The target is a colicin immunity protein from Burkholderiales.

Target sequence: MEIDIQRRYDSSDDFFSVGGSVVMKLSVDAAIAVCARATQWGLVITRIEGGIWHFPGFEARVDCIWDGIDPPVDVGAAEKNNQAAAEFIRSESDVHDVFVVTAPQLTG

Starting nanobody, numbered sequentially along the chain: QVQLVESGGGLVQPGGSLRLSCVASGFTISSSSILYVGWFRQAPGKEREGLSLIYISGGGSTSYSDSVKGRFTISRDNAKNTVYLQMNSLKPEDTAVYYCVAKRMIGLIFKQYWGQGTQVTVSS

Co-folded model of the target and the binder:
Amino acid sequence: MEIDIQRRYDSSDDFFSVGGSVVMKLSVDAAIAVCARATQWGLVITRIEGGIWHFPGFEARVDCIWDGIDPPVDVGAAEKNNQAAAEFIRSESDVHDVFVVTAPQLTG
Amino acid sequence: QVQLVESGGGLVQPGGSLRLSCVASGFTISSSSILYVGWFRQAPGKEREGLSLIYISGGGSTSYSDSVKGRFTISRDNAKNTVYLQMNSLKPEDTAVYYCVAKRMIGLIFKQYWGQGTQVTVSS
Repeated sequence: MEIDIQRRYDSSDDFFSVGGSVVMKLSVDAAIAVCARATQWGLVITRIEGGIWHFPGFEARVDCIWDGIDPPVDVGAAEKNNQAAAEFIRSESDVHDVFVVTAPQLTG
Repeated sequence: QVQLVESGGGLVQPGGSLRLSCVASGFTISSSSILYVGWFRQAPGKEREGLSLIYISGGGSTSYSDSVKGRFTISRDNAKNTVYLQMNSLKPEDTAVYYCVAKRMIGLIFKQYWGQGTQVTVSS
């Protein structure tokens, strides 16, 4: 599956179908779902970068960056981290409407 | 109670420099509960713009918006619980109210705190 760099994706299923992607732009709801489901896919969220969607592009915002824990980590730590990542996106959703999520395997 | 108090604003000529300070109280700026601390501004008729932040929980790295990169420098003094913004090569378009801001995470709750703002006016 090739990622359309001019598209904001509305489903976390697209993210998981390619094994995660640092170029896939996600809507608020999709990004929250990625964070919430990441642990069951063996992933830990290490970074979120967000901003304002201006079709066909993305304006990154310095105040919409979040860093999580780095693998390797255990499942419990990944779950707490990934819940915090989801809550970060919720806290940004009034202002920022596009996100890129970095989610390596929790085993490293 | 959490407080952020800015100082150092004022009137300056184009090409000039100013140094803003933000003293924090009610929390420690180096605490791992702090996502970031830094500076926003709001110019007349524009939305608030994030300028430069220190990502405390992200290892202390810094970032700058494109509009100020190379001209502004963020720094901190943990012992004084203070964040600074050194503003060089000031332009009329830098005229704005400058706000100190901190974002904290306590449990799963994110809270953002703002200072009262300090006016910076760049005019000949």

All structures and binding effects below are model predictions, and none was measured in an experiment.

## Mutant 1: K103N/M105I

The predicted effect of K103N/M105I on binding was strongly detrimental. In the starting CDR3, K103 hydrogen-bonded to target S91 and formed a salt bridge with E92, while M105 rested against target A84. The mutant could not be placed reliably on the target. Asparagine lacks lysine's reach and charge, which is a plausible cause, though either swap could have contributed.

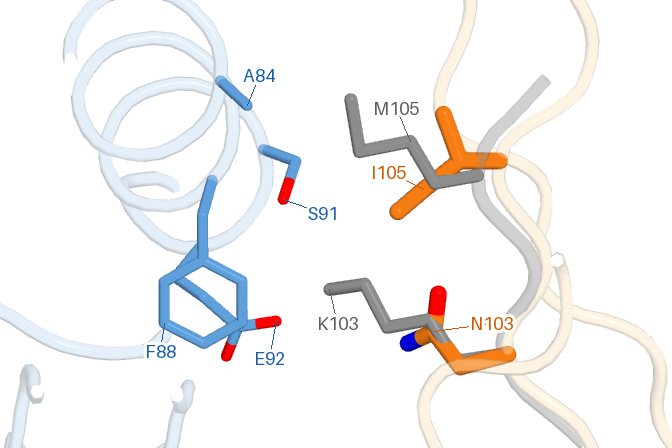
K103N/M105I overlaid on the starting pose near target A84, F88, S91 and E92, with old side chains gray, new ones orange and target residues blue. Throughout, dashed lines are the polar contacts of just the one model drawn; the text counts only contacts that most of the models share.

## Mutant 2: G58S

Placed in the starting design, G58S seemed favorable to predicted binding. The CDR2 glycine had only grazed target D67, whereas serine sat against it and made a hydrogen bond. A small hydroxyl is a good partner for aspartate, and this apparently outweighed the loss of binder L53's contact with target V62. This mutant became the current lead.

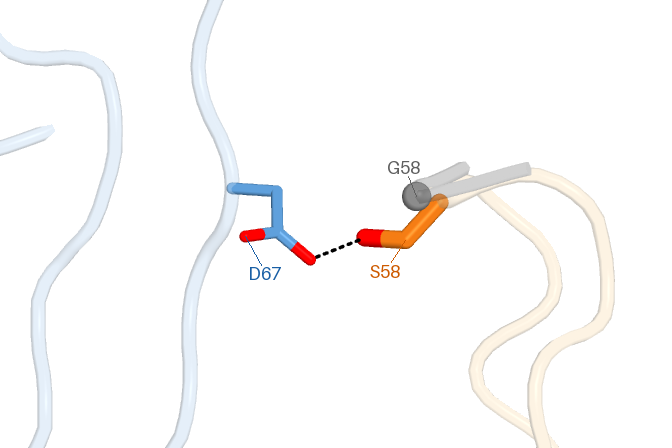
G58S beside target D67.

## Mutant 3: Y55N/S58R

Carrying Y55N/S58R, the binder was predicted to be impaired relative to the current lead. In CDR2, Y55 had hydrogen-bonded to the backbone of target V62 and leaned on I65, and the shorter asparagine kept neither contact. Binder R58 formed a salt bridge with target D67 but also approached the positive R47, and binder L53 regained target V62. Losing the tyrosine, introducing repulsion or both could explain the drop.

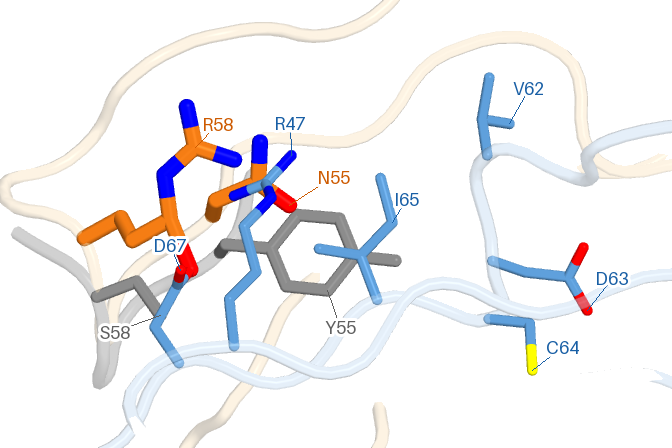
Y55N/S58R with target R47, V62, I65 and D67.

## Mutant 4: Y36H

The computed effect of Y36H on binding was detrimental. The CDR1 tyrosine had lain against target D63, which histidine hardly reached. The smaller ring probably left this part of the target loop poorly covered.

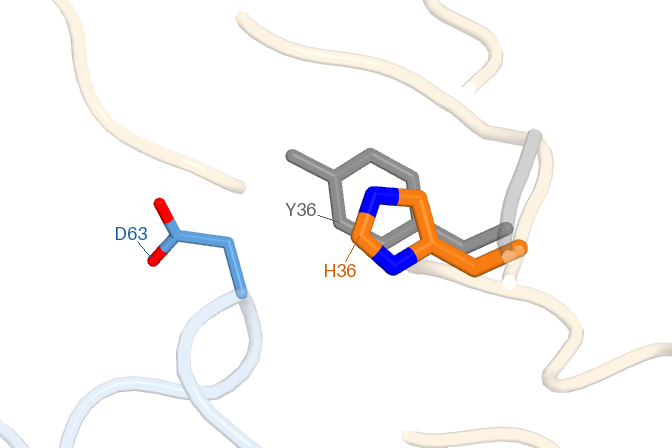
Y36H next to target D63.

## Mutant 5: V37I/M105Q

In the current lead, V37I/M105Q appeared to favor binding in the model. Binder M105 had been making only glancing contact with target A84, while glutamine, of similar length but with a polar tip, hydrogen-bonded to target W66. Binder L35 also settled against W66. Position 37 in CDR1 had no lasting target contact before or after.

The new hydrogen bond is the visible explanation, but an indirect contribution from I37 cannot be excluded. Both swaps were carried forward.

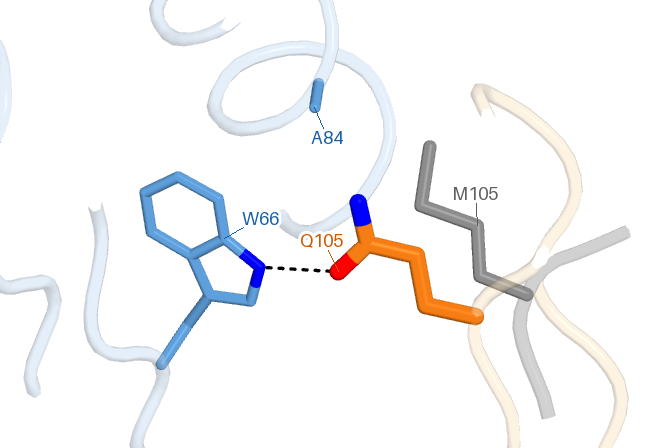
M105Q with target W66 and A84.

## Mutant 6: S58H/L108N

With S58H/L108N, the binder was improved in predicted binding over the current lead. Where serine had engaged only target D67, the histidine ring lay along strand residues I65, W66 and D67 and hydrogen-bonded to the D67 backbone. In CDR3, N108 kept leucine's contacts with target helix residues Q83, A84 and E87 and added a hydrogen bond to the A84 backbone.

Each new side chain combined surface contact with backbone recognition, so neither can take sole credit. Both joined the current lead.

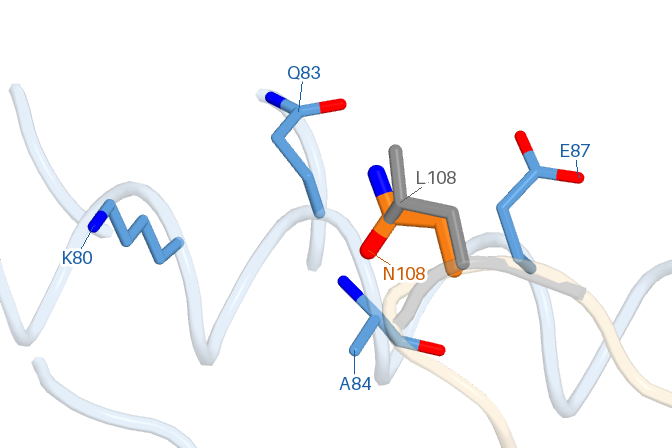
L108N against target K80, Q83, A84 and E87.

## Mutant 7: Y55L

The effect of Y55L on modelled binding was severely detrimental. Leucine lost the hydrogen bond to the target V62 backbone and only brushed V62 and I65. Binder H58 also came away from target I65 and W66, trading its backbone bond for a different hydrogen bond to D67. Renewed contact between binder L53 and target V62 did not compensate. Tyrosine may therefore both grip the target and help position CDR2.

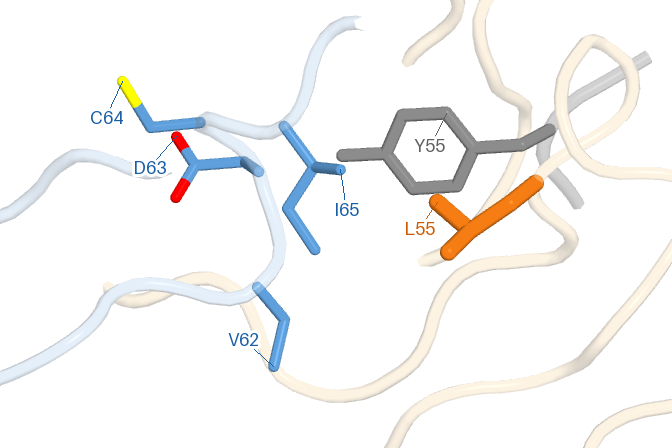
Y55L beside target V62, D63, C64 and I65.

## Mutant 8: G107I/F110R

Added to the current lead, G107I/F110R looked highly unfavorable to predicted binding. In CDR3, G107 had skimmed target A84, and F110 had nestled among target W66, E87, F88 and S91. No trustworthy complex emerged for the mutant. Arginine may suit that partly aromatic site poorly, and isoleucine may crowd the helix or restrict the loop.

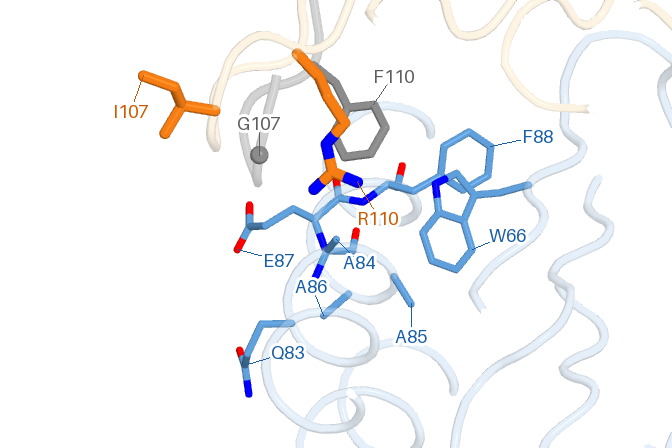
G107I/F110R overlaid on the lead's pose near target W66, A84, E87 and F88.

## Mutant 9: L53D/H58Y

Carrying L53D/H58Y, the binder was expected to bind far less well than the current lead. In CDR2, L53 had touched target D63 and H58 had followed the target strand from I65 to D67. The mutant's placement was uncertain, so the reasons are inferred: aspartate would put a negative charge beside D63, and the larger tyrosine might not reproduce histidine's backbone bond.

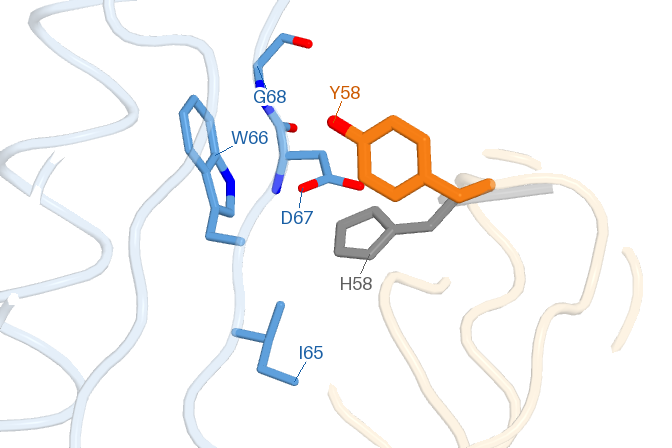
H58Y overlaid on the lead's pose beside target I65, W66, D67 and G68.

## Mutant 10: Y36F/K103V

Y36F/K103V had a strongly detrimental effect on computed binding. In the lead, Y36 met target D63, while K103 lay against target F88 and bonded to S91 and E92. The mutant adopted a different pose, with F36 on target W41 and G42, and V103 also on W41. Removing the hydroxyl and the charge probably weakened the preference for the original site, and the new contacts were a poor replacement.

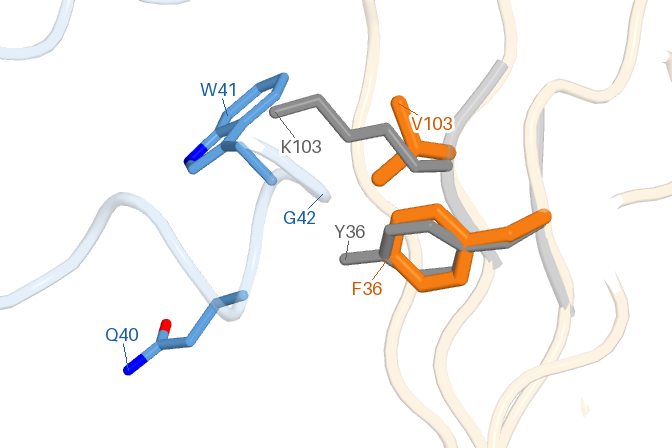
Y36F/K103V near target Q40, W41 and G42, with the old binder overlaid on the new pose.

## Mutant 11: L53R/Y55F

In the current lead, L53R/Y55F seemed very unfavorable to predicted binding. The model found no dependable arrangement for the pair of proteins. Phenylalanine keeps the ring that met target I65 but has no hydroxyl to offer the V62 backbone. Arginine might look like a partner for target D63, yet it could be too long for the space leucine occupied. This mutant did not separate those possibilities.

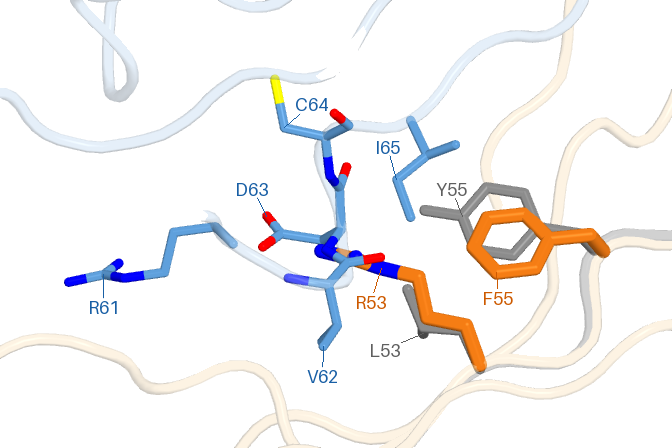
L53R/Y55F overlaid on the lead's pose along target R61 to I65.

## Mutant 12: Y55H/N108F

With Y55H/N108F, predicted binding was greatly impaired relative to the current lead. H55 still touched target I65 but missed the V62 backbone bond. F108 contacted target K80, Q83 and A84, giving up E87 and the A84 backbone bond. Binder H58 lost target I65, W66 and the D67 backbone bond, although binder L53 picked up target V62. Ring contacts apparently could not replace well-placed hydrogen bonds.

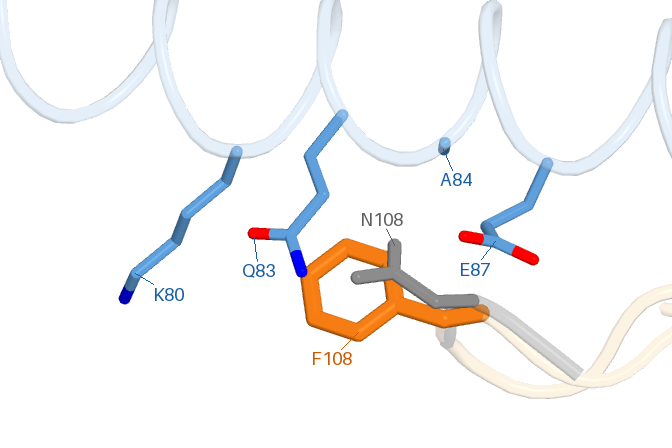
N108F against target K80, Q83, A84 and E87.

## Mutant 13: Q105L

The modelled effect of Q105L on binding was detrimental. Leucine could not make glutamine's hydrogen bond to target W66 and found no stable contact of its own. Binder L35 also left W66, and binder N108 no longer sat snugly on target A84 and E87. A new bond from the binder's F110 backbone to E87 was not enough to offset this. The single swap supports a role for the glutamine amide.

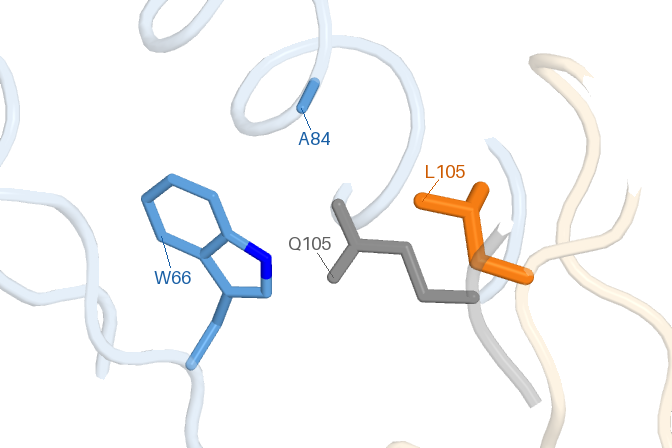
Q105L with target W66 and A84.

## Mutant 14: L53Y/F110H

Placed in the current lead, L53Y/F110H appeared strongly unfavorable to computed binding. There was no reliable pose from which to read new contacts. Tyrosine may be too bulky where L53 met target D63, while histidine is smaller and more polar than the phenylalanine that had fitted against target W66 and F88.

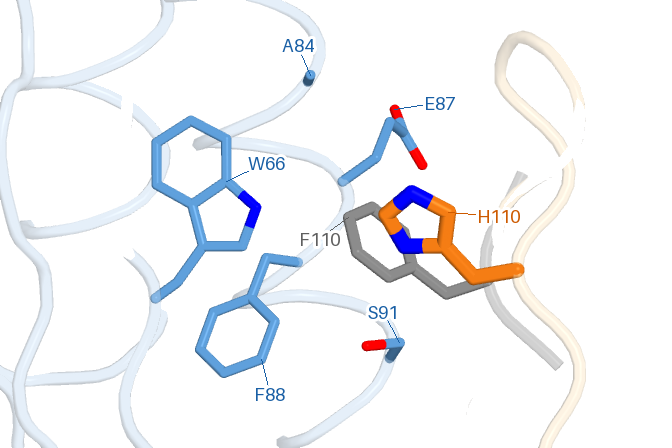
F110H overlaid on the lead's pose among target W66, E87, F88 and S91.

## Mutant 15: H58L/F110L

Carrying H58L/F110L, the binder fell far below the current lead in predicted binding. Its position on the target was unresolved. A leucine side chain at 58 cannot hydrogen-bond to the target D67 backbone, and at 110 it offers no flat ring to target W66 and F88. Hydrophobicity alone seems insufficient at one or both positions.

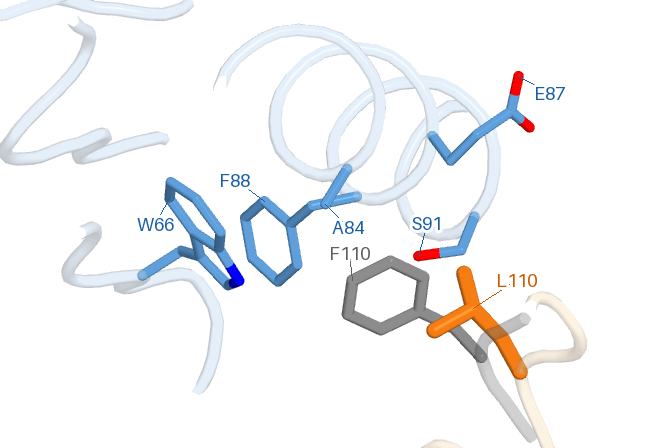
F110L overlaid on the lead's pose near target W66, E87, F88 and S91.

## Mutant 16: K103S/Q105L

The predicted effect of K103S/Q105L was severely detrimental to binding. No convincing complex was obtained. Serine is uncharged and probably too short to replace lysine's links to target F88, S91 and E92, and leucine lacks the amide that bonded to target W66. Since Q105L alone had been less damaging, the additional loss points to K103S, at least in this pairing.

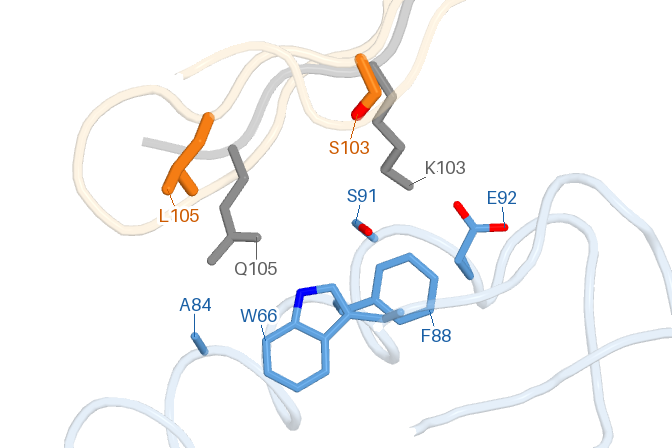
K103S/Q105L overlaid on the lead's pose with target W66, F88, S91 and E92.

## Mutant 17: Y36F/N108Y

In the current lead, Y36F/N108Y seemed highly unfavorable to modelled binding. F36 stayed against target D63. Y108 hydrogen-bonded to target Q83 and still touched A84, but lost E87 and the A84 backbone bond. CDR2 shifted its contacts as it had with Y55L: H58 left target I65 and W66 and bonded differently to D67, while L53 reached target V62. A large ring at 108 may tilt the binder, though the missing hydroxyl at 36 could also matter.

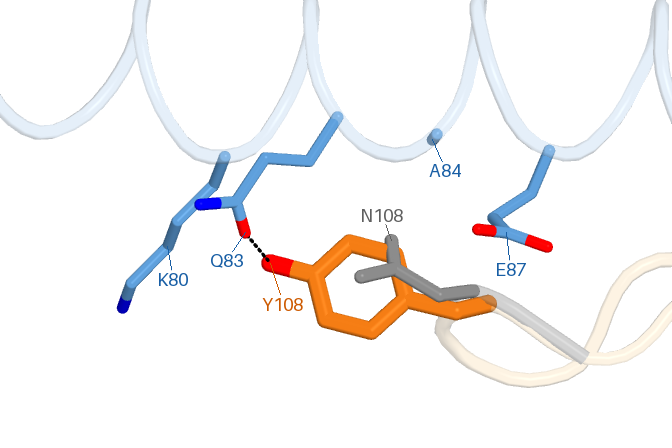
N108Y beside target K80, Q83, A84 and E87.

## Mutant 18: Y36L/Q105Y

With Y36L/Q105Y, the binder was predicted to be badly impaired compared with the current lead. The model could not settle on a binding mode. Leucine removed the ring that had covered target D63, and tyrosine put a rigid, bulky group where a flexible amide had bonded to target W66. Single swaps had already suggested that both positions were sensitive.

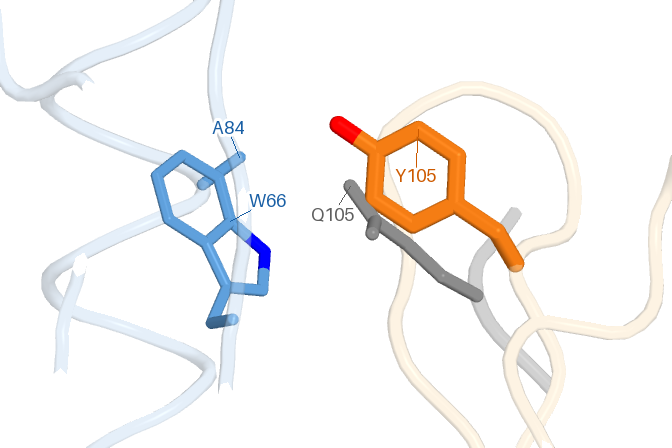
Q105Y with target W66 and A84.

## Mutant 19: F110K

The effect of F110K on predicted binding was strongly detrimental. Phenylalanine had contacted target W66, E87, F88 and S91, and this swap alone left the binder without a credible pose. Despite the nearby acidic E87, the site appears to need a nonpolar ring more than a positive charge.

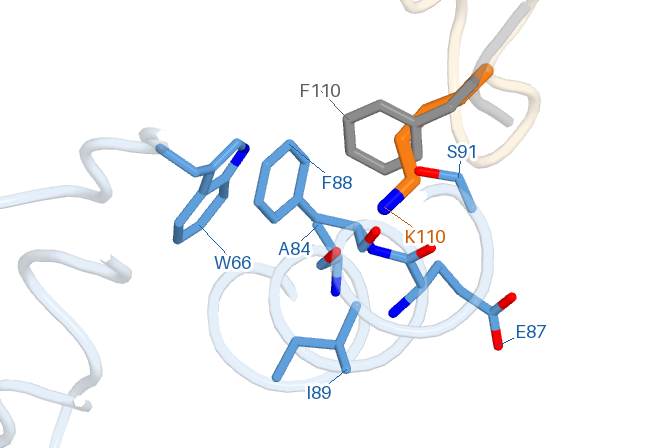
F110K overlaid on the lead's pose among target W66, E87, F88 and S91.

## What this target wants from a binder

The best design overall was mutant 6, which carried V37I/G58H/M105Q/L108N relative to the start and ranked far above it in predicted binding. Its interface was modelled with confidence.

Final sequence: QVQLVESGGGLVQPGGSLRLSCVASGFTISSSSILYIGWFRQAPGKEREGLSLIYISHGGSTSYSDSVKGRFTISRDNAKNTVYLQMNSLKPEDTAVYYCVAKRQIGNIFKQYWGQGTQVTVSS

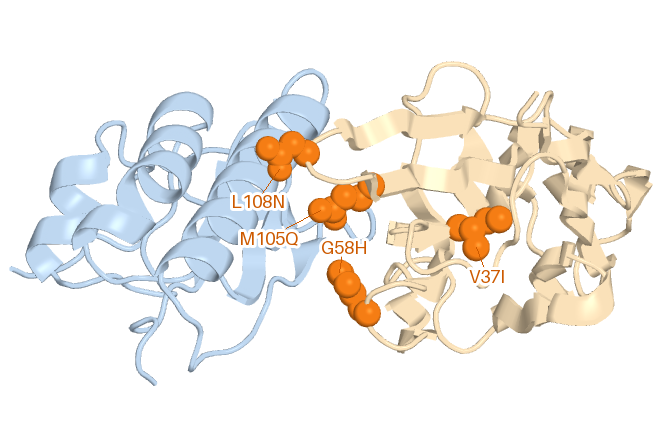
The final complex, with the target pale blue, the binder pale orange and side chains that differ from the start as orange spheres.

On the target helix and neighboring W66, the predictions favor a nonpolar ring surrounded by specific polar contacts. Binder F110 and L35 cover target W66 and F88, and a long, positive K103 reaches target S91 and E92. Amides are preferred at binder 105 and 108, with glutamine bonding to target W66 and asparagine to the A84 backbone.

Along the target loop and strand, they favor rings that can also hydrogen-bond to backbone: binder Y55 for target V62, and binder H58 for target D67. Binder Y36, L53 and framework F40 surround target D63, while the binder's framework S63 rests on target V62.

The clearest things to avoid, each predicted to hurt on its own, are lysine at binder position 110, leucine at 55 or 105, and histidine at 36. Shortening and neutralizing K103, putting large rings at 108, and adding charge or bulk at 53 also look unfavorable, although that evidence comes only from paired swaps.